User: The target is a DUF6894 domain-containing protein from Alphaproteobacteria, possibly just one domain of it, and the design is a 94-residue minibinder.

Target sequence: MARYYLHLRDHSDETLDPEGVDLPDLDAVKEIALISARDILSADLQSGGLLDLRLRIDAEDRCGKVVHSLAFEDAFQTIPRAA

Starting binder: SEAIRLLREFADRAIERLRETPASELPEVAEELIEEYEEIRRRAGEESALTFIQQRLRIALGIPLVRPGLRAARLISIYQLKQIRRELEEAERQ

Predicted complex (target, then binder):
């Protein structure tokens, strides 16, 4: 078990996770990052309907090292209309 | 213009208040912020051009109340308020 912080970042801005979450391994970190990105995307759909795919979740350990990074565009898949 | 400024200044204060709030107090602080928002909205008056952004602002403030078990509730509220603040800043520039 170690504490990880799921920060929301893009190229110029960040919204930091002040509390973090205790997780047993890197697989759990990846799963929580995916859930976090999807929670944010879901809230955006319910609010203004704008999905900003330039965002990412950076999972940091307590030393500030980014151990996993998930771009919002990689948090879901789409089936495009016929092309 | 005055309504846009009042809402932007409120968004600024709400973001900072939420950053300082422990997770256990988020629902109570969200209720306080919504009450403050409603008073500001009454003072700003009714402008149809602002209806959508005001609805989004209300939604952002209410996330800790609607989804109290959501781990990321503070983060989502702050992030949405920051998006709204940027739109209000752009609107102030006309």

Where do they meet?

Reply: The target's site combines an acidic loop, D13 to G20, a helical stretch, S36 to S47, and nearby hydrophobic residues such as L8 and L55. The binder faces it mainly with helix 4. All structures and binding changes here come from a model judging predicted interfaces, not from measurement.

User: What does R74Q do in the binder's helix 4?

Reply: It is predicted to diminish binding sharply. R74 rests against target P18 and forms a salt bridge with E19, whereas the mutant has no reliable docked position. Neutral glutamine cannot supply that charge pairing, which may explain the loss.

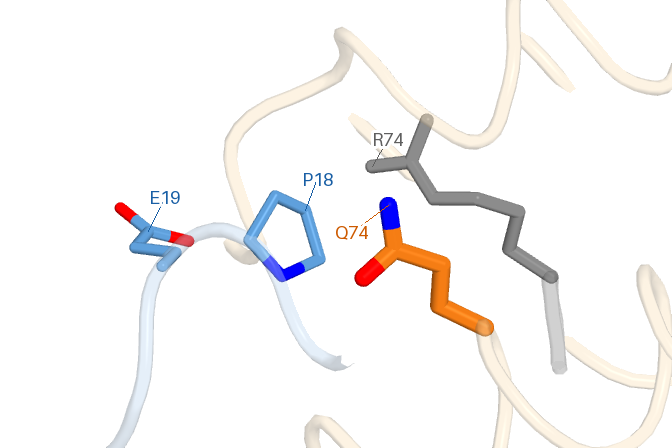
R74Q near target P18 and E19, with the old side chain gray, the new one orange and target residues blue. These views use one predicted model apiece and draw its polar contacts as dashes; only those that persist from model to model count as bonds in the text.

User: And F52G, in helix 3?

Reply: The predicted effect is neutral. Binder F52 lies against target G48, while glycine makes no lasting contact, and binder R56 loses its own contact with G48. That patch seems to contribute little.

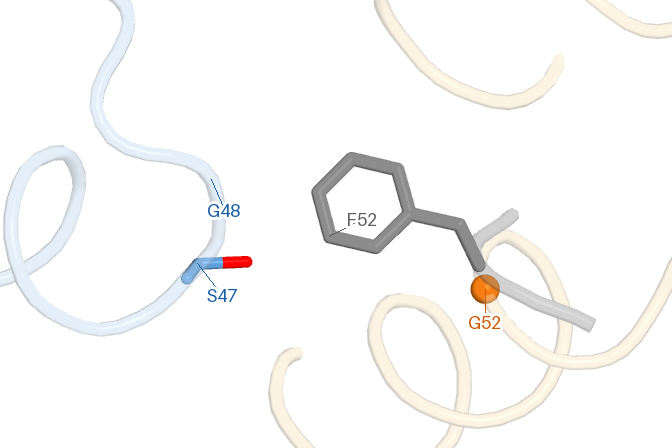
F52G beside target S47 and G48.

User: How about R56N, one turn along?

Reply: It ranks far worse. The arginine touches target G48, and with asparagine the model cannot place the binder with confidence. The contacts don't explain this, since the F52G mutant loses the same contact harmlessly.

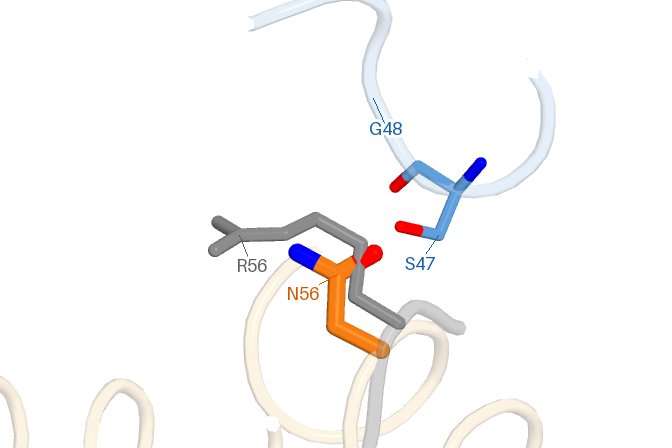
R56N with target S47 and G48.

User: What about F52H?

Reply: The ranking hardly moves. Histidine fails to keep phenylalanine's contact with target G48. Binder R56 also leaves G48, R71 loses its hydrogen bond to target S36, and Y79 sits less snugly against target D44, all without evident cost.

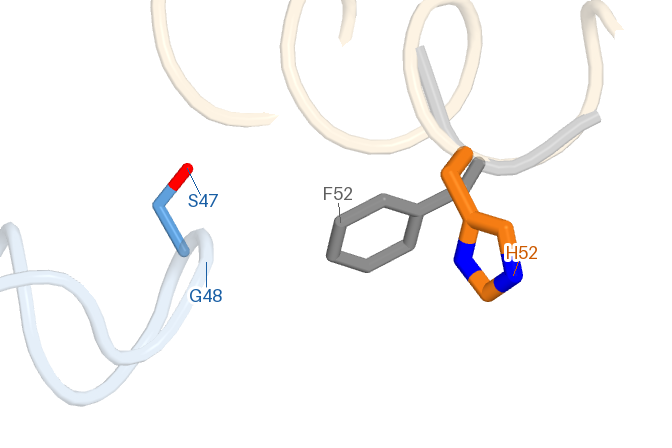
F52H next to target S47 and G48.

User: And F52L together with L75F?

Reply: The pair comes out far behind in the prediction. F52 touches target G48 and L75, in helix 4, touches T15, but the mutant's placement is uncertain. Position 52 tolerates other edits, so I suspect crowding by the ring at 75, though neither edit is tested alone.

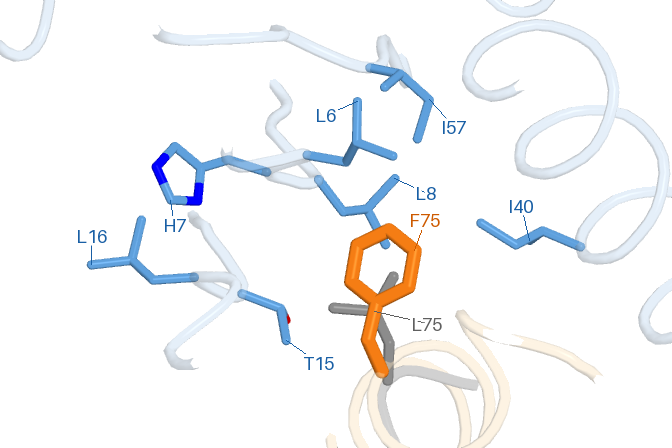
L75F among target L6, L8, T15 and I40.

User: How does R56T fare?

Reply: The modelled interface deteriorates badly, with no dependable arrangement replacing the one where R56 meets target G48. As with asparagine, a short neutral side chain falls short, for reasons the contacts leave open.

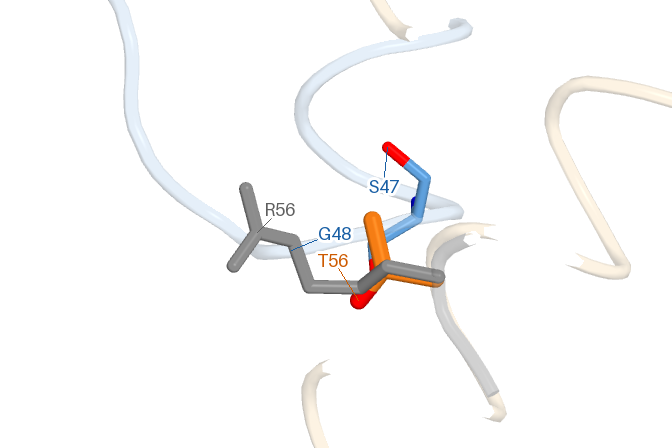
R56T near target S47 and G48.

User: What about Y79R with K82E, both in helix 4?

Reply: The predicted effect is strongly negative. Y79 nestles among target L8, I40, D44 and L55 and hydrogen-bonds to D44. K82 pairs with target D13 and hydrogen-bonds to T15 and the E14 backbone. The mutant has no trustworthy pose. Glutamate facing an acidic loop could be repelled, but the blame can't be divided.

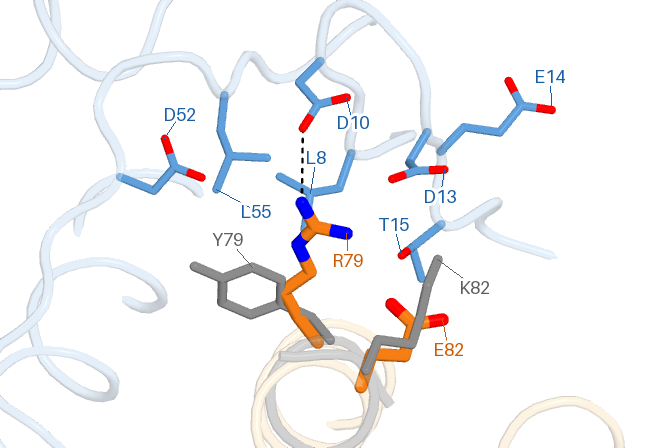
Y79R and K82E with target L8, D13, E14, T15 and L55.

User: And F52Q with L70S?

Reply: This mutant ranks better and becomes the current lead. In the loop before helix 4, L70 merely leans on target D39, while serine hydrogen-bonds to it. Q52 gives up the contact with target G48, as does R56. Binder R71 trades its bond to S36 for contact with V21, and Y79 loses its bond to D44. A hydroxyl plausibly suits aspartate better than leucine does, although the edits aren't separated.

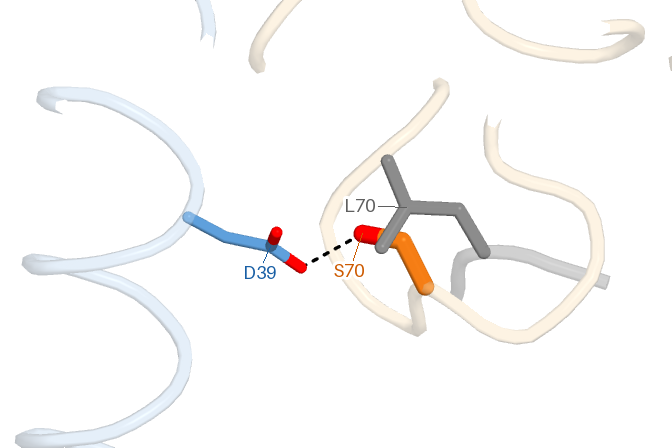
L70S beside target D39.

User: What do R74N and L75Y do?

Reply: They are predicted to diminish binding greatly. In the current lead, R74 engages target P18 and E19 and L75 meets T15, but the mutant finds no convincing placement. Lost charge, added bulk or both could be responsible.

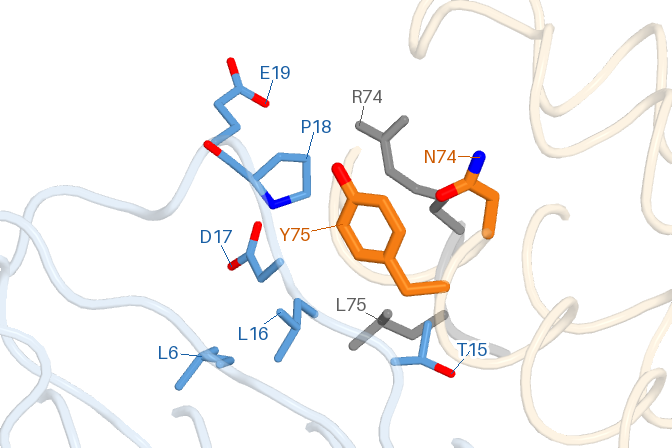
R74N and L75Y near target T15, P18 and E19.

User: How about I76M, in helix 4?

Reply: It comes out level. Isoleucine touches target D39, I40 and A43, while the more flexible methionine meets I40, D44 and L55. Binder V66 gains contact with A43 and Q46, and R71 swaps V21 for a salt bridge to E19. The changes seem to balance, and I76 stays.

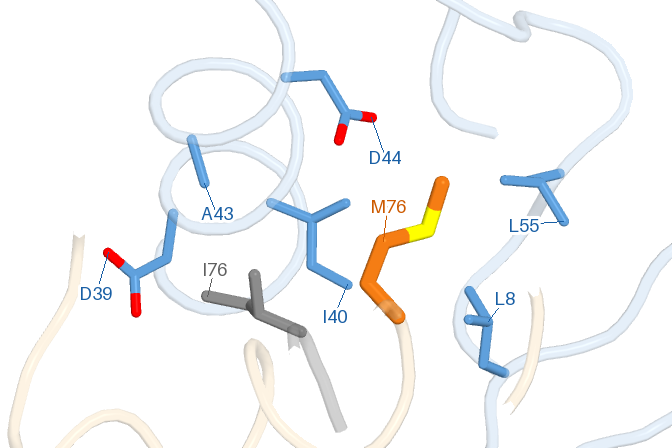
I76M among target D39, I40, A43, D44 and L55.

User: And Y79R on its own?

Reply: It comes out behind in the prediction. Arginine keeps tyrosine's contacts with target L8 and L55 and adds a salt bridge to D44, but loses I40, and binder I59 leaves target S47. Here the charge pair apparently doesn't repay the lost packing.

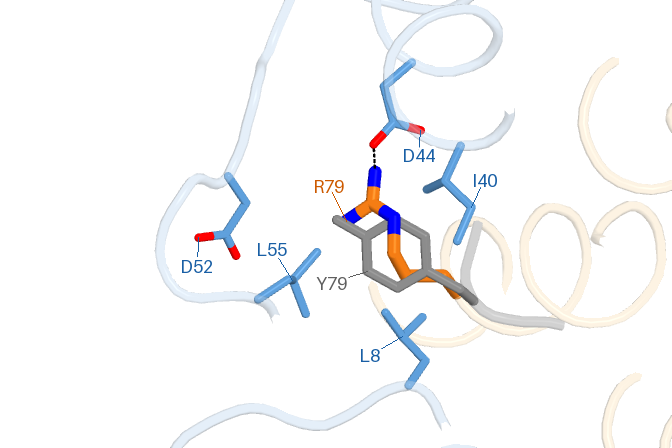
Y79R with target L8, I40, D44 and L55.

User: What about R67L with I76E?

Reply: The modelled interface improves, and the current lead takes both edits. Loop residue R67 has a salt bridge to target D39, a hydrogen bond to S42 and contact with A43; leucine simply lies against D39 and A43. E76 keeps I40 but moves from D39 and A43 to D44, an awkward meeting of like charges. Binder V66 gains A43 and Q46, and S70 settles against D39, so closer packing around the loop may account for the gain.

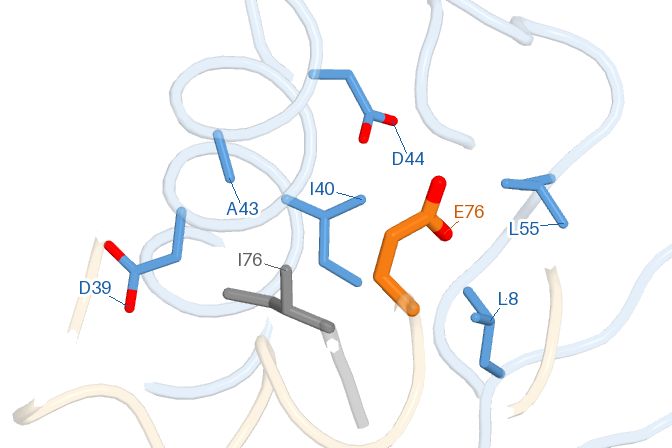
I76E near target I40, A43 and D44.

User: What happens on reverting with L67R?

Reply: It ranks much worse. Arginine regains the salt bridge to target D39 but loses leucine's contact with A43, while binder V66 leaves A43 and Q46 and I59 leaves S47. This isolates position 67: with E76 present, leucine is clearly favored, probably because it lets this region sit close to the target helix.

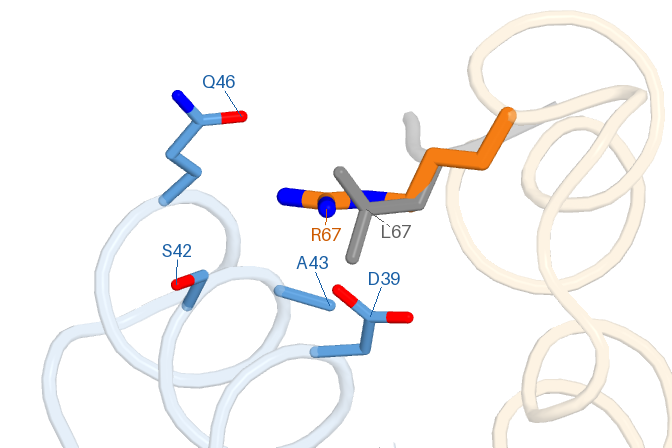
L67R beside target D39, A43 and Q46.

User: And Y79A?

Reply: The predicted effect is heavily negative. In the current lead, Y79 touches target L8 and L55 and hydrogen-bonds to D10 and D52. Alanine is presumably too short for either job, and the docking becomes uncertain.

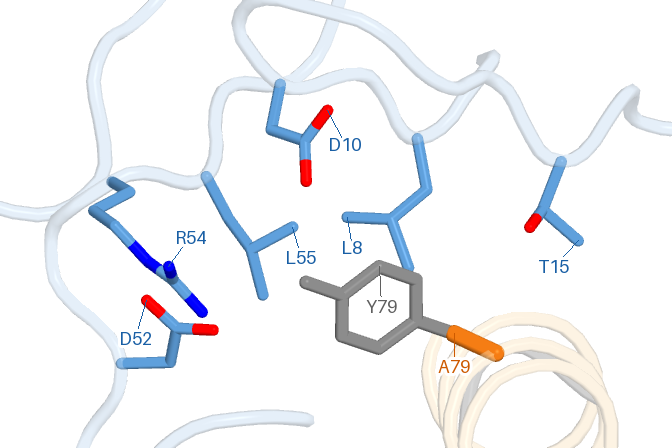
Y79A laid onto the earlier design's pose, with target L8, D10, D52 and L55.

User: How do P22D and R74S fare together?

Reply: They come out well behind, and the model settles on no credible complex. Binder loop residue P22 only grazes target E19, while R74 bridges to it and touches P18. Removing a positive charge and adding a negative one near E19 could both hurt.

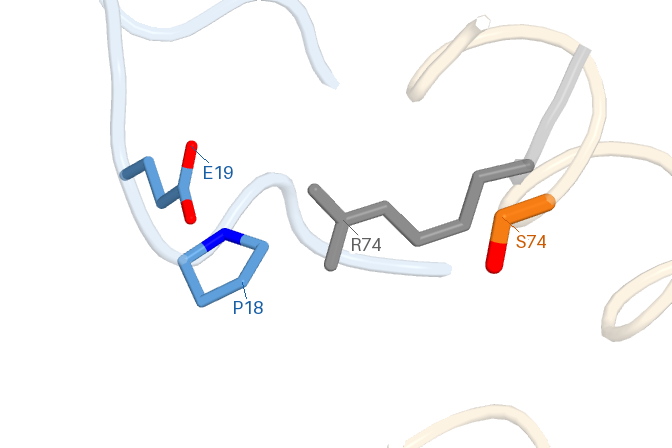
R74S near target P18 and E19.

User: What about L67F with Y79Q?

Reply: The modelled interface deteriorates severely. L67 covers target D39 and A43, and Y79 spans L8, L55, D10 and D52, but the mutant can't be positioned reliably. Glutamine may be too small for tyrosine's place, though the ring at 67 could share the blame.

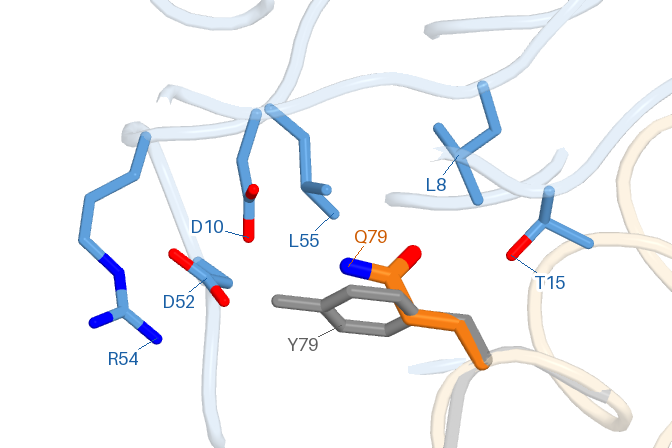
Y79Q overlaid on the earlier design's pose, with target L8, D10, D52 and L55.

User: And L67F with K82D?

Reply: That mutant ranks far worse. F67 keeps target D39 and A43 and adds S42, but D82 loses lysine's links to D13, E14 and T15. Binder S70 lets go of D39 and V66 of Q46, although R71 gains E19 and G20. Repulsion at 82 and crowding at 67 are both plausible.

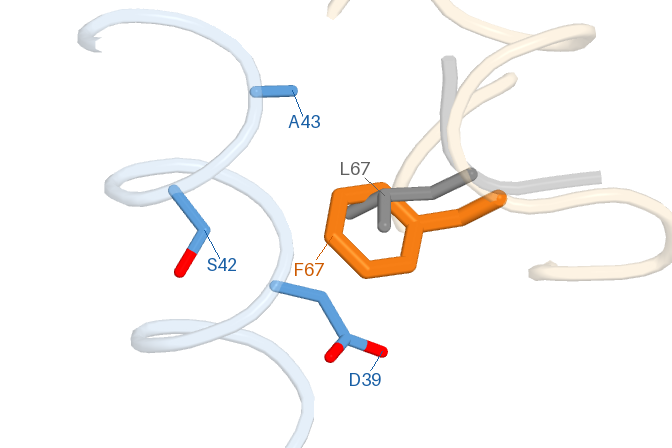
L67F against target D39, S42 and A43.

User: What does A23S do, in helix 2?

Reply: It is predicted to boost binding, and joins the current lead. Serine keeps alanine's backbone hydrogen bond to target E19 and adds one from its hydroxyl, the likely source of the gain. Binder L75 picks up target H7, while V66 slips from A43 and Q46 and E76 from D44.

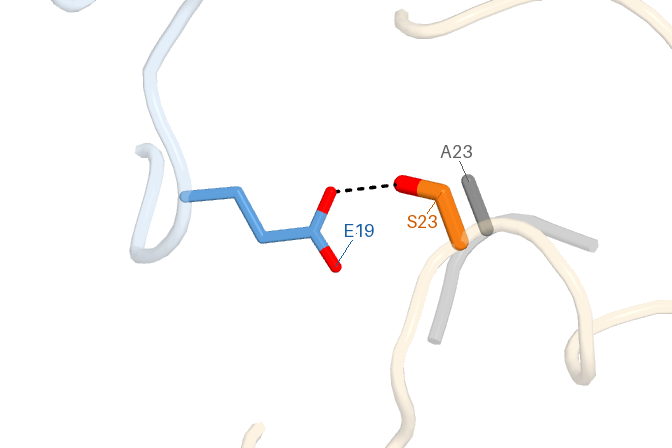
A23S beside target E19.

User: And Y79R on this background?

Reply: It comes out ahead in the prediction and is kept. Arginine retains target L8 and L55 and replaces tyrosine's hydrogen bond to D52 with salt bridges to D44 and D52. Binder E76 returns to D44, Q80 hydrogen-bonds to it, and L75 leaves H7. The same edit ranks worse earlier, but here there is no I40 contact to lose, and its charge may offset the closeness of binder E76 to target D44.

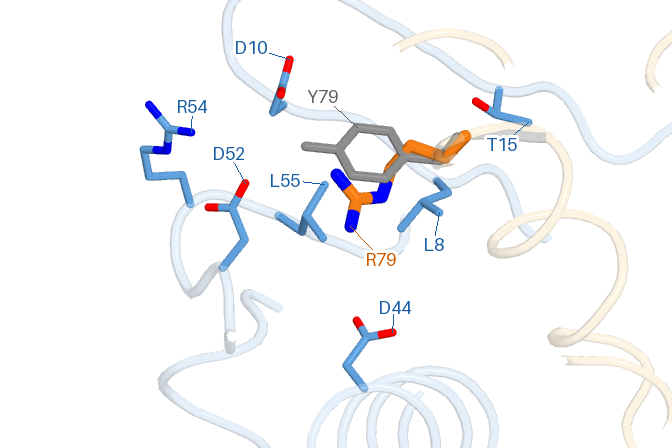
Y79R among target L8, D44, D52 and L55.

User: Which design is best overall?

Reply: This last mutant, carrying A23S, F52Q, R67L, L70S, I76E and Y79R. It ranks far better than the start, and its predicted interface is confident.

Final binder: SEAIRLLREFADRAIERLRETPSSELPEVAEELIEEYEEIRRRAGEESALTQIQQRLRIALGIPLVLPGSRAARLESIRQLKQIRRELEEAERQ

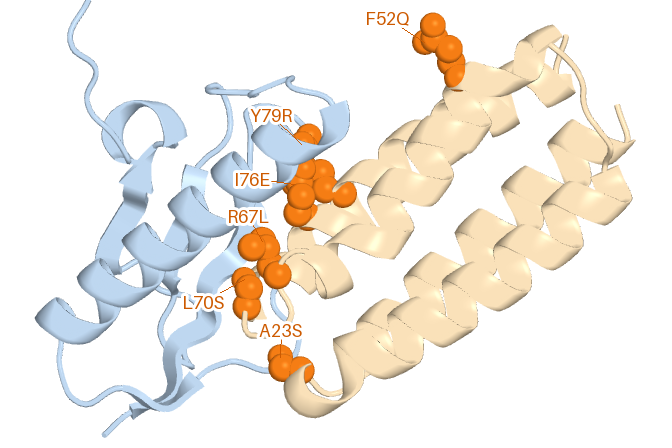
The whole final complex, with the target pale blue, the binder pale orange and side chains that differ from the start as orange spheres.

User: So what does this target want from a binder?

Reply: The predictions favor positive charges along helix 4 facing the acidic loop: binder R71 at target D17, R74 at E19, and K82 and R86 at D13, with L75 and I78 supplying hydrophobic contact around T15. Position 79 suits a large side chain that covers target L8 and L55 and ends in a polar group, arginine overtaking tyrosine only in the later background that includes E76. Serines at binder 23 and 70 offer hydrogen bonds to target E19 and D39, and leucine at 67 fits against A43.

Position 52 is tolerant, and 76 accepts several side chains. The predictions argue against replacing R56 or R74 with shorter neutral residues, cutting 79 down to alanine, or restoring arginine at 67. Acids at 82 and aromatic rings at 67 or 75 also look unfavorable, though they appear only in paired edits.